# Antibody Contacts on a Bacterial DNA Repair Methyltransferase

The target is methylated-DNA–[protein]-cysteine S-methyltransferase from Bacteria, and the binder is an antibody Fv, a paired VH and VL.

Target sequence: MEQTGKRAAHGPEEFYEEVYSIVRQIPPGKVLTYGAIARMMGRPRHARLVGRALWGTPSGRGIPCHRVVNSRGGTAPGWDGQRNLLENEGVPFHRNGRVVLERCLWQPDGEPPDE

Starting design: VH: QVQLQQPGAELVKPGASVKMSCKASGYTFTDALMTWVKQRPGQGLEWIGDIDPPEGKTNYNEKFKSKATLTVDTSSSTAYMQLRSLTSEDSAVYYCARGPDYLEEDDQYLEYWGQGTSVTVSS VL: DIVLTQSPVSLAVSLGQRATISCRASESVNVDGVDTLYWYQQKPGQAPKLLIYRASTLQSGIPARFSGSGSRTDFTLTIHPVEADDVATYYCQQKDDFTATFGGGTKLEIK

This is the structural model for those sequences.
């Protein structure tokens, strides 16, 4: 696709702020996946860039990055505190250490029927 | 044209450390992960880990967490791997390899490979 | 970690015939509808070379006699017709968001 014809690829800063805006909206006790955030942004093939944005989050912005997990419910390797933060909000975990996505995946278009 | 330049060989003593380089050219260094792979003589490929250059975020194979340290110098477009406490089991060819640009797509295949650094640990 | 098991460990195939190499994953490698499985060729003394990504998509510059198939946990690399230049070891690989693993490799020889 021509970079001048429709839409040029953004710089990361605009992408990152869009990621942060979505993540701020995740309620306590709910999670999203990196892929779900990418899809909500209309960029379903950029889940890796969502991950980069969250790992680069400036301190002091209050962005609840702990509520983002991978597509299998996995927490970020090297972030030992993420699970505790999620458990404190009532997020259930399988015995293998993955989040129970079917119980806590946030569906912002309407309340999920996962009661 | 994407190129990953590695030194050809390193001869090191048991118990020592070695730090090897992977100098990247032909692309924006911060746009893709850099991956490191081990291959012992006559054996298969083992993923060591990768590093994301802007923040230096690493993911390691658990087997290598206490053996390898991945770093980058973005000003020189160079990735580094340091191996510590070398033994004969560390004698291998070590490749750096690069996947697709983050801005393009999510694929994580390894399209571009260096020619490998042959590390020989001998006393 | 996802364990990838390749079979056979080695095979010998006559020129012009079909080679079939299997890769089985210990759990699904499908991420958001995409099978994140890759195939590589490595000739003696050389770095590996990407052949196929997303299980079945042929990398640019790779001959059409290479093809990939399968889904979720069971994958196949097919080489047809086999040529002398195909003598190599073939590896499957998966990568999730954080970690990757390679299969043990399959050595192809000409019979």
């Amino acid at each position: 696709m021509e970079q001048t014809g429709k839409r040029a690829a953004h710089g990361p800063e605009e992408f990152y702020e869009e990621v942060y805006s979505i993540v701020r909206q995740i309620p306590p006790g709910k999670v999203l996946t990196y892929g779900a955030i990418a899809r909500m942004m209309g960029r379903p093939r950029h889940a890796r860039l969502v991950g980069r944005a969250l790992w680069g989050t400036p301190s002091g912005r209050g962005i609840p990055c702990h509520r983002v997990v991978n597509s299998r419910g996995g927490t970020a390797p090297g972030w030992d505190g993420q699970r505790n933060l999620l458990e404190n909000e009532g997020v259930p975990f399988h015995r293998n250490g993955r989040v129970v996505l079917e119980r806590c995946l946030w569906q912002p278009d309407g309340e999920p029927p996962d009661e | 044209q994407v190129q990953l330049q590695q030194p050809g060989a390193e001869l090191v003593k048991p118990g020592a450390s070695v730090k090897m380089s992977c100098k990247a050219s032909g692309y924006t260094f911060t746009d893709a992960l850099m991956t490191w792979v081990k291959q012992r003589p006559g054996q298969g490929l083992e993923w060591i880990g990768d590093i994301d250059p802007p923040e230096g975020k690493t993911n390691y194979n658990e087997k290598f967490k206490s053996k390898a340290t991945l770093t980058v110098d973005t000003s020189s477009s160079t990735a580094y791997m340091q191996l510590r406490s070398l033994t004969s089991e560390d004698s291998a060819v070590y490749y750096c390899a690069r996947g697709p640009d983050y801005l393009e797509e999510d694929d994580q295949y390894l399209e571009y490979w260096g020619q490998g650094t042959s590390v020989t640990v001998s006393s | 970690d996802i364990v990838l098991t390749q079979s056979p460990v080695s095979l010998a195939v006559s020129l012009g015939q079909r080679a079939t190499i299997s890769c089985r994953a210990s759990e699904s490698v499908n991420v958001d509808g995409v099978d994140t499985l890759y195939w590589y060729q490595q000739k003696p003394g050389q770095a590996p070379k990407l052949l196929i990504y997303r299980a079945s998509t042929l990398q640019s510059g790779i001959p059409a006699r290479f093809s990939g198939s399968g889904s979720r946990t069971d994958f196949t690399l097919t080489i047809h017709p086999v040529e002398a230049d195909d003598v190599a070891t073939y590896y499957c690989q998966q990568k999730d968001d954080f970690t990757a693993t390679f299969g043990g490799g399959t050595k192809l020889e000409i019979k």

The structures and the changes in binding described here are all computed by a model from predicted interfaces; none has been measured. Residues marked H: or L: belong to the binder's heavy or light chain, unmarked residues belong to the target, and numbering simply runs along each chain.

## The Light Chain Beside Arg39 and Arg45

The first mutant carries two mutations, L:D32E in CDR-L1 and L:R54E in CDR-L2. In the baseline, which is the starting design, L:Asp32 forms a salt bridge with Arg39, while L:Arg54 sits close to Arg45, a residue of the same positive charge. One mutation lengthens an acid; the other reverses a charge.

The mutant ranks worse, and the baseline stays. Neither new glutamate is placed with confidence, so there are no contacts to read. On charge alone L:R54E might be expected to help beside Arg45, which makes the extra length at L:32 a possible culprit, but the pair cannot be separated.

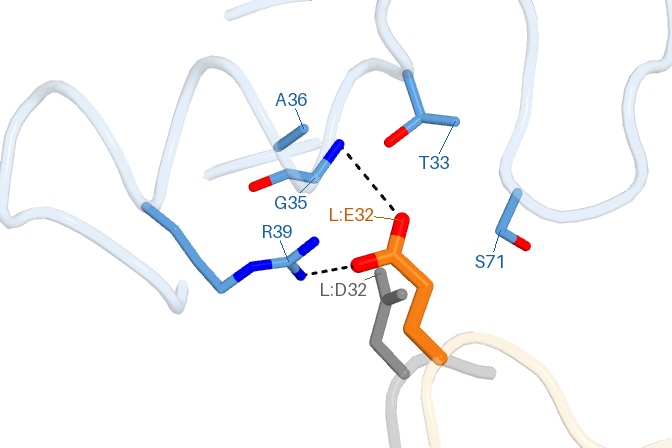
Close-up of L:D32E near Arg39 and Ser71, with the old side chain in gray, the new one in orange and the target's residues in blue. Each close-up shows one of several predicted models, with close polar atoms joined by dashes; a bond that most other predictions lack is treated as absent in the text.

## Heavy-Chain Loops Around Arg52 and Arg48

The next mutant combines H:P54F in CDR-H2 with H:Q108Y in CDR-H3. H:Pro54 rests on Arg52, and H:Gln108 lies against Arg48. Both mutations bring in a large aromatic ring.

This mutant ranks better than the baseline, and its predicted affinity rises. H:Phe54 now reaches Arg7 and His10 as well as Arg52, H:Tyr108 still covers Arg48, and L:Asp96 gains a salt bridge with Arg72. Broader aromatic contact with the long arginine side chains probably contributes, though the two mutations share the credit. Both are carried forward in the new baseline.

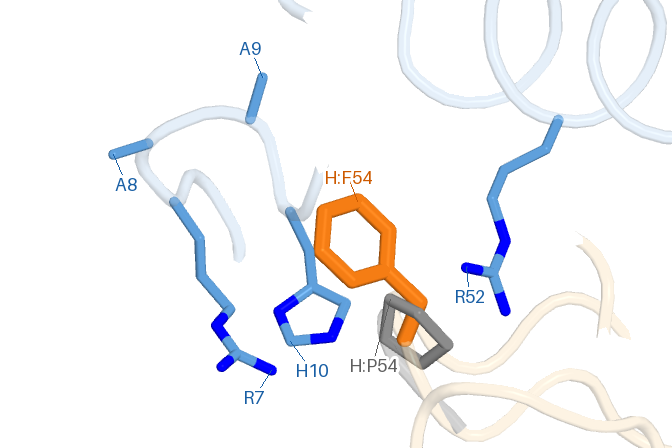
Close-up of H:P54F beside Arg7, His10 and Arg52.

From that baseline, a mutant takes H:Y108H together with L:D32G. H:Tyr108 covers Arg48, and L:Asp32 holds its salt bridge with Arg39. Histidine is a smaller, more polar ring than tyrosine, and glycine has no side chain at all.

The mutant ranks far worse, so the baseline is kept. The model finds no dependable position for either new residue. Glycine certainly cannot replace the charge that faced Arg39, which may explain part of the fall, but the share belonging to H:Y108H is unknown.

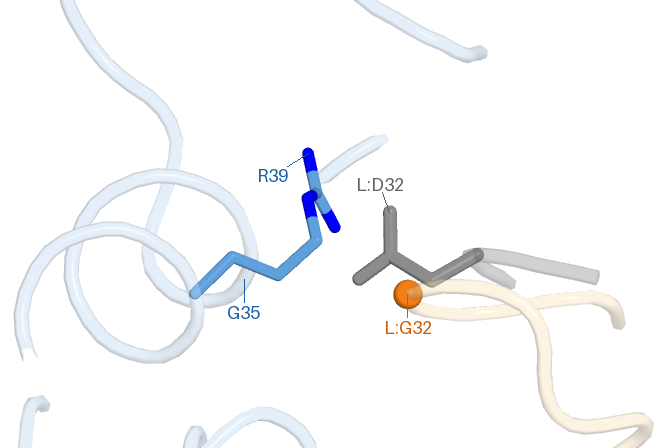
Close-up of L:D32G near Gly35 and Arg39.

Next come two neighbors in CDR-H2, H:F54V and H:E55L. H:Phe54 lies against Arg7, His10 and Arg52, and H:Glu55 touches Gly56. The first mutation trades an aromatic ring for a small branched side chain; the second trades an acid for a greasy one.

Predicted affinity falls by a wide margin, and the baseline stands. Neither residue settles into a trustworthy pose. The mutant gives up both aromatic surface and a negative charge in a region rich in arginine, a plausible joint cause that cannot be divided between the two.

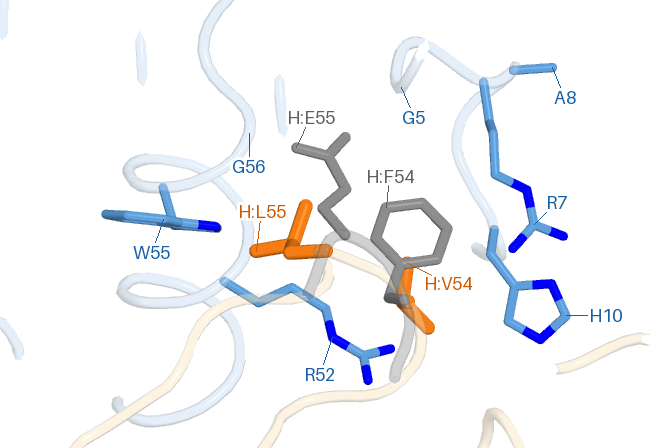
Close-up of H:F54V and H:E55L, laid onto the earlier design's pose, near Arg7, His10, Arg52 and Trp55.

## The Light Chain Beside Arg72, Asn70 and Ser71

The mutation L:V29G is made alone. L:Val29, in CDR-L1, only grazes Arg72, and glycine strips its side chain away.

The mutant ranks worse than the baseline, which therefore remains. L:Gly29 still just brushes Arg72, but elsewhere L:Phe98 loses its contact with Thr75. The direct contacts at position 29 do not account for the fall; glycine's added flexibility may disturb the loop.

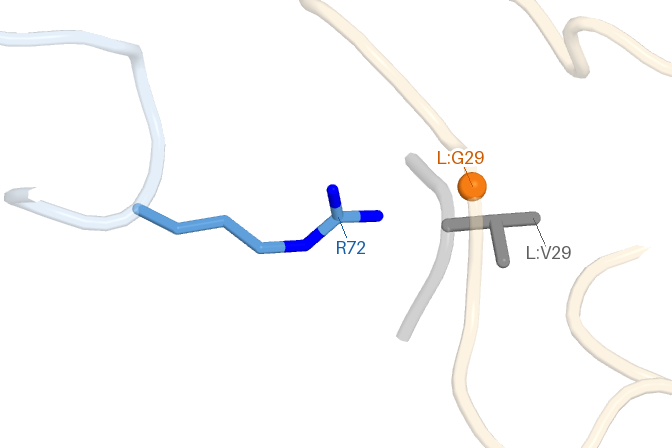
Close-up of L:V29G beside Arg72.

Another single mutation, L:D97E, falls in CDR-L3. L:Asp97 lies against Asn70. Glutamate carries the same charge on a side chain one carbon longer.

Here predicted affinity rises sharply: the mutant ranks far better and becomes the baseline. L:Glu97 keeps its contact with Asn70 and adds side-chain hydrogen bonds to Ser71, to both its backbone and its side chain. The extra reach is the likely reason, and it appears to outweigh the loss of a backbone hydrogen bond from H:Asp107 to Arg48. Since the mutation stands alone, the gain is its own.

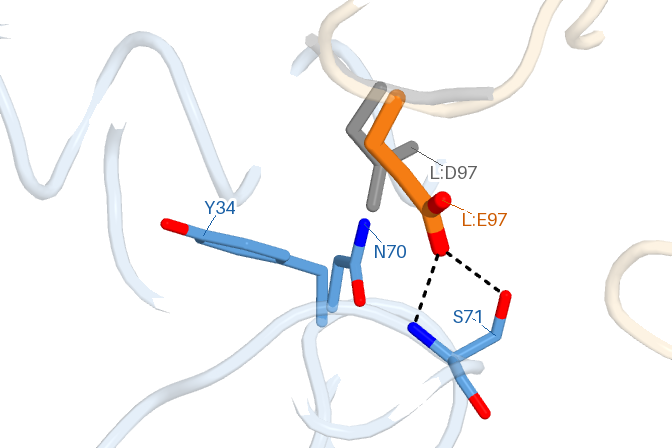
Close-up of L:D97E beside Tyr34, Asn70 and Ser71.

Position L:29 is then revisited with L:V29D. As before, L:Val29 only skims Arg72. Aspartate places a negative charge near that positive residue.

The mutant ranks worse, and the baseline is unchanged. L:Asp29 touches Arg72 no more than valine did, with no salt bridge predicted. The contacts leave the fall unexplained, though both replacements at this site give up a nonpolar side chain, which may matter within the loop itself.

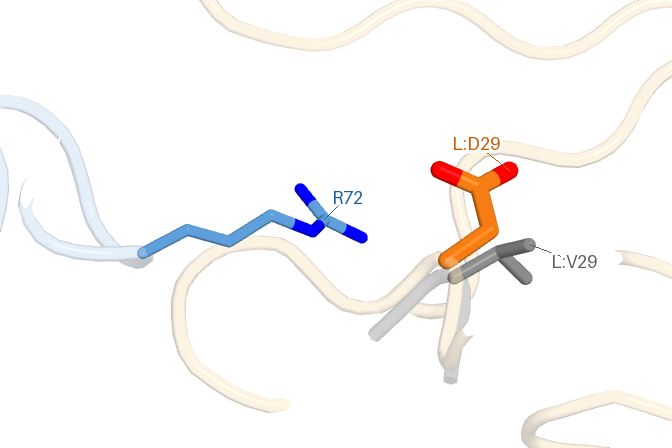
Close-up of L:V29D beside Arg72.

## CDR-H3 and the Light-Chain Aromatic

A mutant now pairs H:E105D in CDR-H3 with L:F98H in CDR-L3. H:Glu105 lies along Arg45 and forms a salt bridge with it. L:Phe98 covers a patch made of Tyr34, Asn70, Thr75, Ala76 and Pro77. One mutation shortens an acid, and the other exchanges a greasy ring for a polar one.

The result ranks far worse than the baseline, which holds its place. Neither replacement has a reliable predicted position. A shorter acid may not reach Arg45, and histidine suits a largely nonpolar patch less well, but the mutant cannot say which matters more.

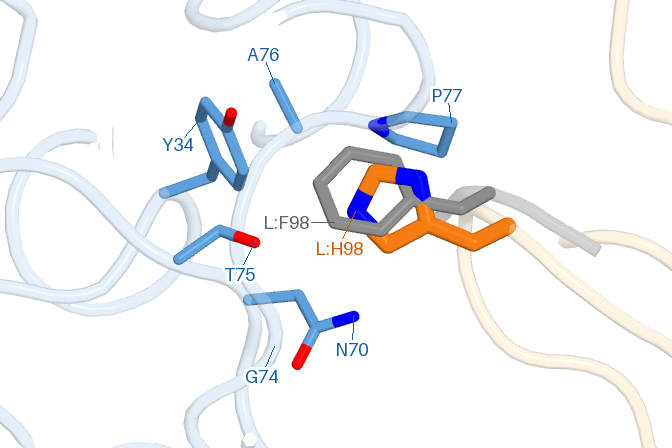
Close-up of L:F98H near Tyr34, Asn70, Thr75, Ala76 and Pro77.

The following mutant joins H:P100W, also in CDR-H3, to L:D32S. H:Pro100 gives a backbone hydrogen bond to Arg48, and L:Asp32 again bridges to Arg39. Tryptophan is far bulkier than proline, while serine is polar but uncharged.

Predicted affinity falls heavily, leaving the baseline in place. No firm pose emerges for either residue. Serine cannot form the salt bridge with Arg39, and tryptophan's bulk may upset the loop; how much each costs is unresolved.

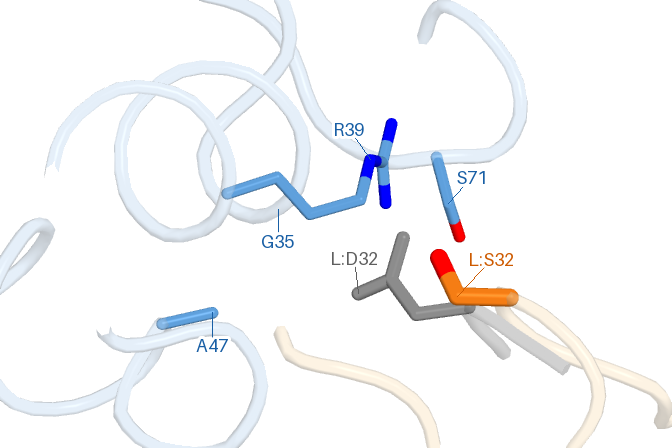
Close-up of L:D32S, laid onto the earlier design's pose, near Arg39 and Ser71.

## CDR-H1 and CDR-H2 Over Arg52 and Pro77

Two heavy-chain loops change together in the mutant with H:A32W and H:F54D. H:Ala32, in CDR-H1, scarcely meets Arg52, whereas H:Phe54 rests on His10 and Arg52. A very large ring replaces a tiny side chain, and an acid replaces an aromatic.

The mutant ranks far worse, and the baseline carries on. Both new side chains lack a confident placement. Crowding from tryptophan is one possible cause and the lost aromatic surface another; the negative charge near Arg52 evidently does not rescue the pair.

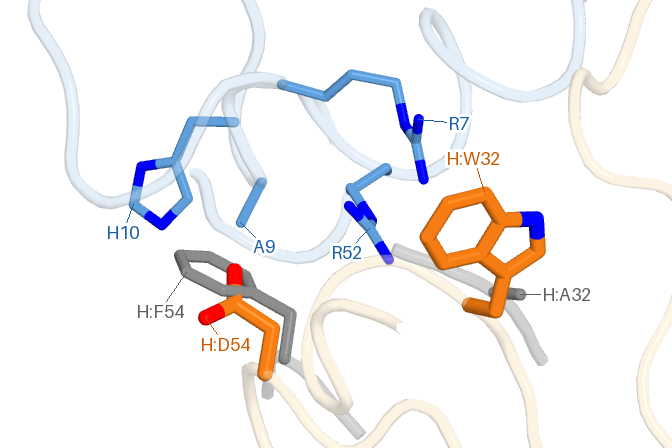
Close-up of H:F54D and H:A32W, laid onto the earlier design's pose, near Arg7, His10 and Arg52.

The next mutant has H:N59Y in CDR-H2 and H:Y102I in CDR-H3. H:Asn59 hardly meets Pro77, while H:Tyr102 lies over Arg48, Leu49 and Arg52. The first mutation adds a ring, and the second removes one in favor of a branched nonpolar side chain.

Against the baseline this mutant ranks better, and it takes over that role with both mutations kept. H:Tyr59 now sits firmly against Pro77, H:Ile102 retains all three of its predecessor's contacts, and H:Glu104 and H:Glu105 gain backbone hydrogen bonds to Arg48. The added nonpolar contact at Pro77 offers a likely reason, although the gain belongs to the pair.

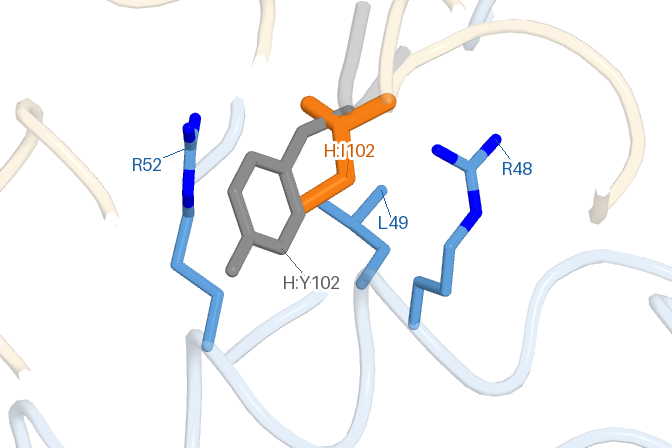
Close-up of H:Y102I beside Arg48, Leu49 and Arg52.

## The Edge Near Arg45 and the Core of CDR-H3

In CDR-L1, the single mutation L:V34Y replaces a valine that only just reaches Arg45 with a much larger aromatic residue.

The mutant ranks about level with the baseline, so nothing is carried forward. L:Tyr34 does rest on Arg45, yet this extra contact brings no predicted benefit, and the contacts do not show why.

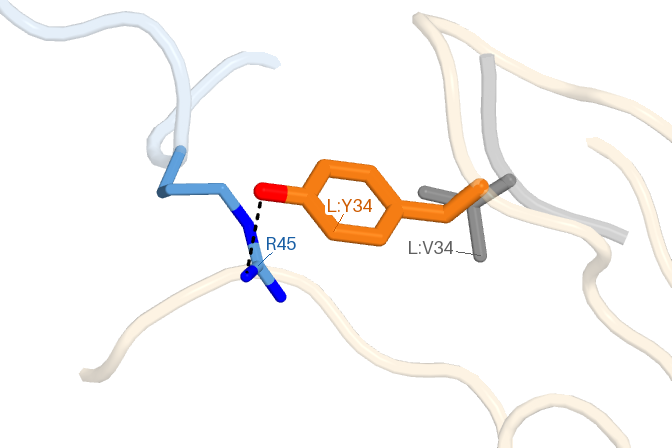
Close-up of L:V34Y beside Arg45.

A double mutant then tests H:E55N and H:D106Q. H:Glu55 barely meets Trp55. H:Asp106 is far busier: its backbone hydrogen-bonds to Arg45, its side chain hydrogen-bonds to the backbone of His46, Ala47 and Arg48, and it forms a salt bridge with Arg48. Both mutations replace an acid with a neutral amide.

Predicted affinity falls steeply, and the baseline remains. H:Asn55 gains contact with Trp55. H:Gln106 keeps the backbone bonds to Arg45 but loses the salt bridge and the side-chain hydrogen bonds. Backbone hydrogen bonds from H:Asp101 and H:Glu104 to Arg48 also vanish, as does the salt bridge between L:Glu27 and Arg72. Losing the charge at H:106 is the likeliest cause, though H:E55N is not excluded.

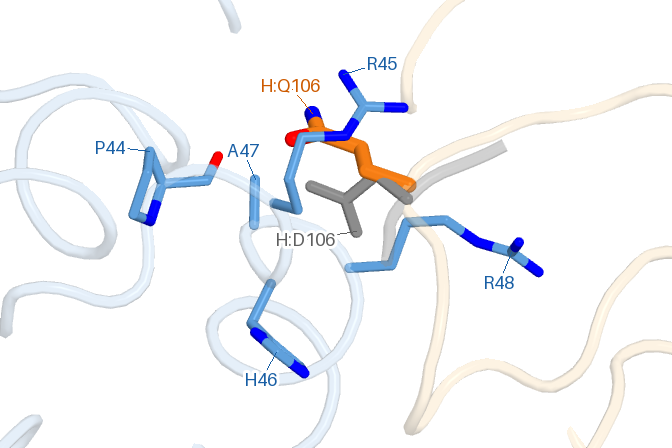
Close-up of H:D106Q near Arg45, His46, Ala47 and Arg48.

## Arg52 and Arg72 Revisited

CDR-H2 changes twice in the mutant with H:D52E and H:F54P. H:Asp52 forms a salt bridge with Arg52, and H:Phe54 lies against Tyr16 and Arg52. The first mutation lengthens the acid; the second restores the proline of the starting design.

The mutant ranks about the same, and the baseline is retained. H:Glu52 preserves the salt bridge, and H:Pro54 keeps Arg52 but gives up Tyr16. Arg48 loses backbone hydrogen bonds from H:Asp101, H:Glu104 and H:Glu105 while gaining one from H:Asp107. The preserved charge pairing may help hold the ranking steady, but offsetting effects are also possible.

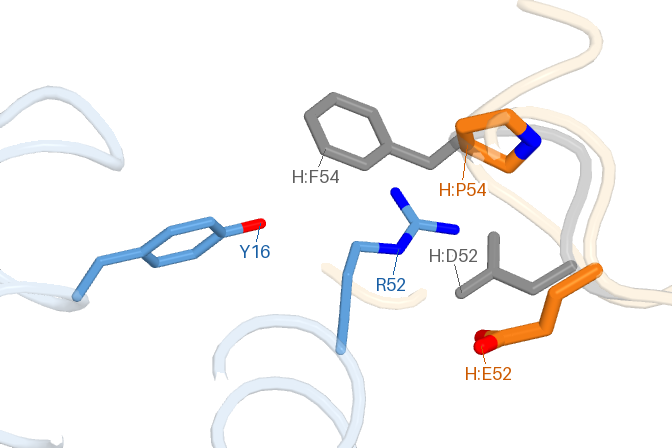
Close-up of H:F54P and H:D52E beside Tyr16 and Arg52.

Finally, L:S28A and L:V34T change CDR-L1 together. L:Ser28 makes a backbone hydrogen bond to Arg72, and L:Val34 barely reaches Arg45.

Predicted affinity is essentially unchanged, so the baseline stays. L:Ala28 makes the same backbone bond, as expected when only the side chain changes. L:Thr34 has no lasting contact with the target, and H:Asp106 loses a backbone hydrogen bond to Arg45 without visible cost.

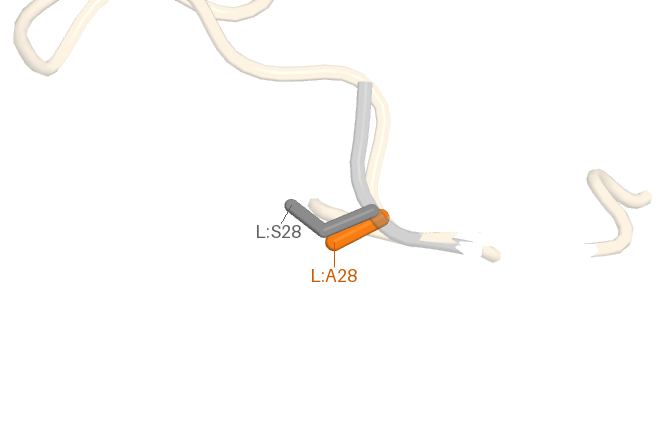
Close-up of L:S28A, with no target residue close enough to be drawn.

## The Best Design

The best design is the baseline that closes the series. It carries H:P54F, H:N59Y, H:Y102I, H:Q108Y and L:D97E, and it ranks far better than the starting design.

Final design: VH: QVQLQQPGAELVKPGASVKMSCKASGYTFTDALMTWVKQRPGQGLEWIGDIDPFEGKTYYNEKFKSKATLTVDTSSSTAYMQLRSLTSEDSAVYYCARGPDILEEDDYYLEYWGQGTSVTVSS VL: DIVLTQSPVSLAVSLGQRATISCRASESVNVDGVDTLYWYQQKPGQAPKLLIYRASTLQSGIPARFSGSGSRTDFTLTIHPVEADDVATYYCQQKDEFTATFGGGTKLEIK

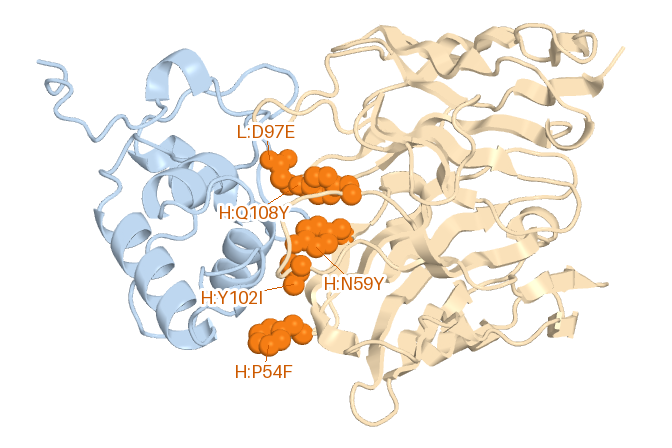
The whole final complex, with the target in pale blue, the binder in pale orange and the side chains that differ from the start as orange spheres.

## What This Target Wants From a Binder

This face of the target is rich in arginine, and the predictions favor acids placed precisely against it. H:Asp106 has the densest contacts, and H:Glu105 pairs with Arg45; mutants that alter either rank far worse, though always with a second mutation present. At H:52 an acid of either length keeps the bridge to Arg52. L:Asp32 is best left alone: glutamate, glycine and serine all appear in mutants that rank worse, each with a partner.

The clearest lesson is at L:97, where glutamate alone brings a large predicted gain by reaching Ser71. Charge by itself is not enough, since L:V29D ranks worse on its own. Valine is favored at L:29 over both glycine and aspartate.

Aromatic or nonpolar side chains suit H:108 over Arg48, H:59 against Pro77, H:102 over Leu49 and its neighboring arginines, and L:98 over the patch from Asn70 to Pro77. The evidence for each comes from paired mutations. H:54 is less settled: phenylalanine arrives in a better-ranked pair, and valine and aspartate appear in far worse ones, yet proline beside H:D52E ranks about the same.

The predictions advise against tryptophan at H:32 or H:100, again with doubt because each was paired. L:34 looks tolerant, and L:28 seems so too, because its contact comes from the backbone. Such positions offer freedom, but little predicted gain.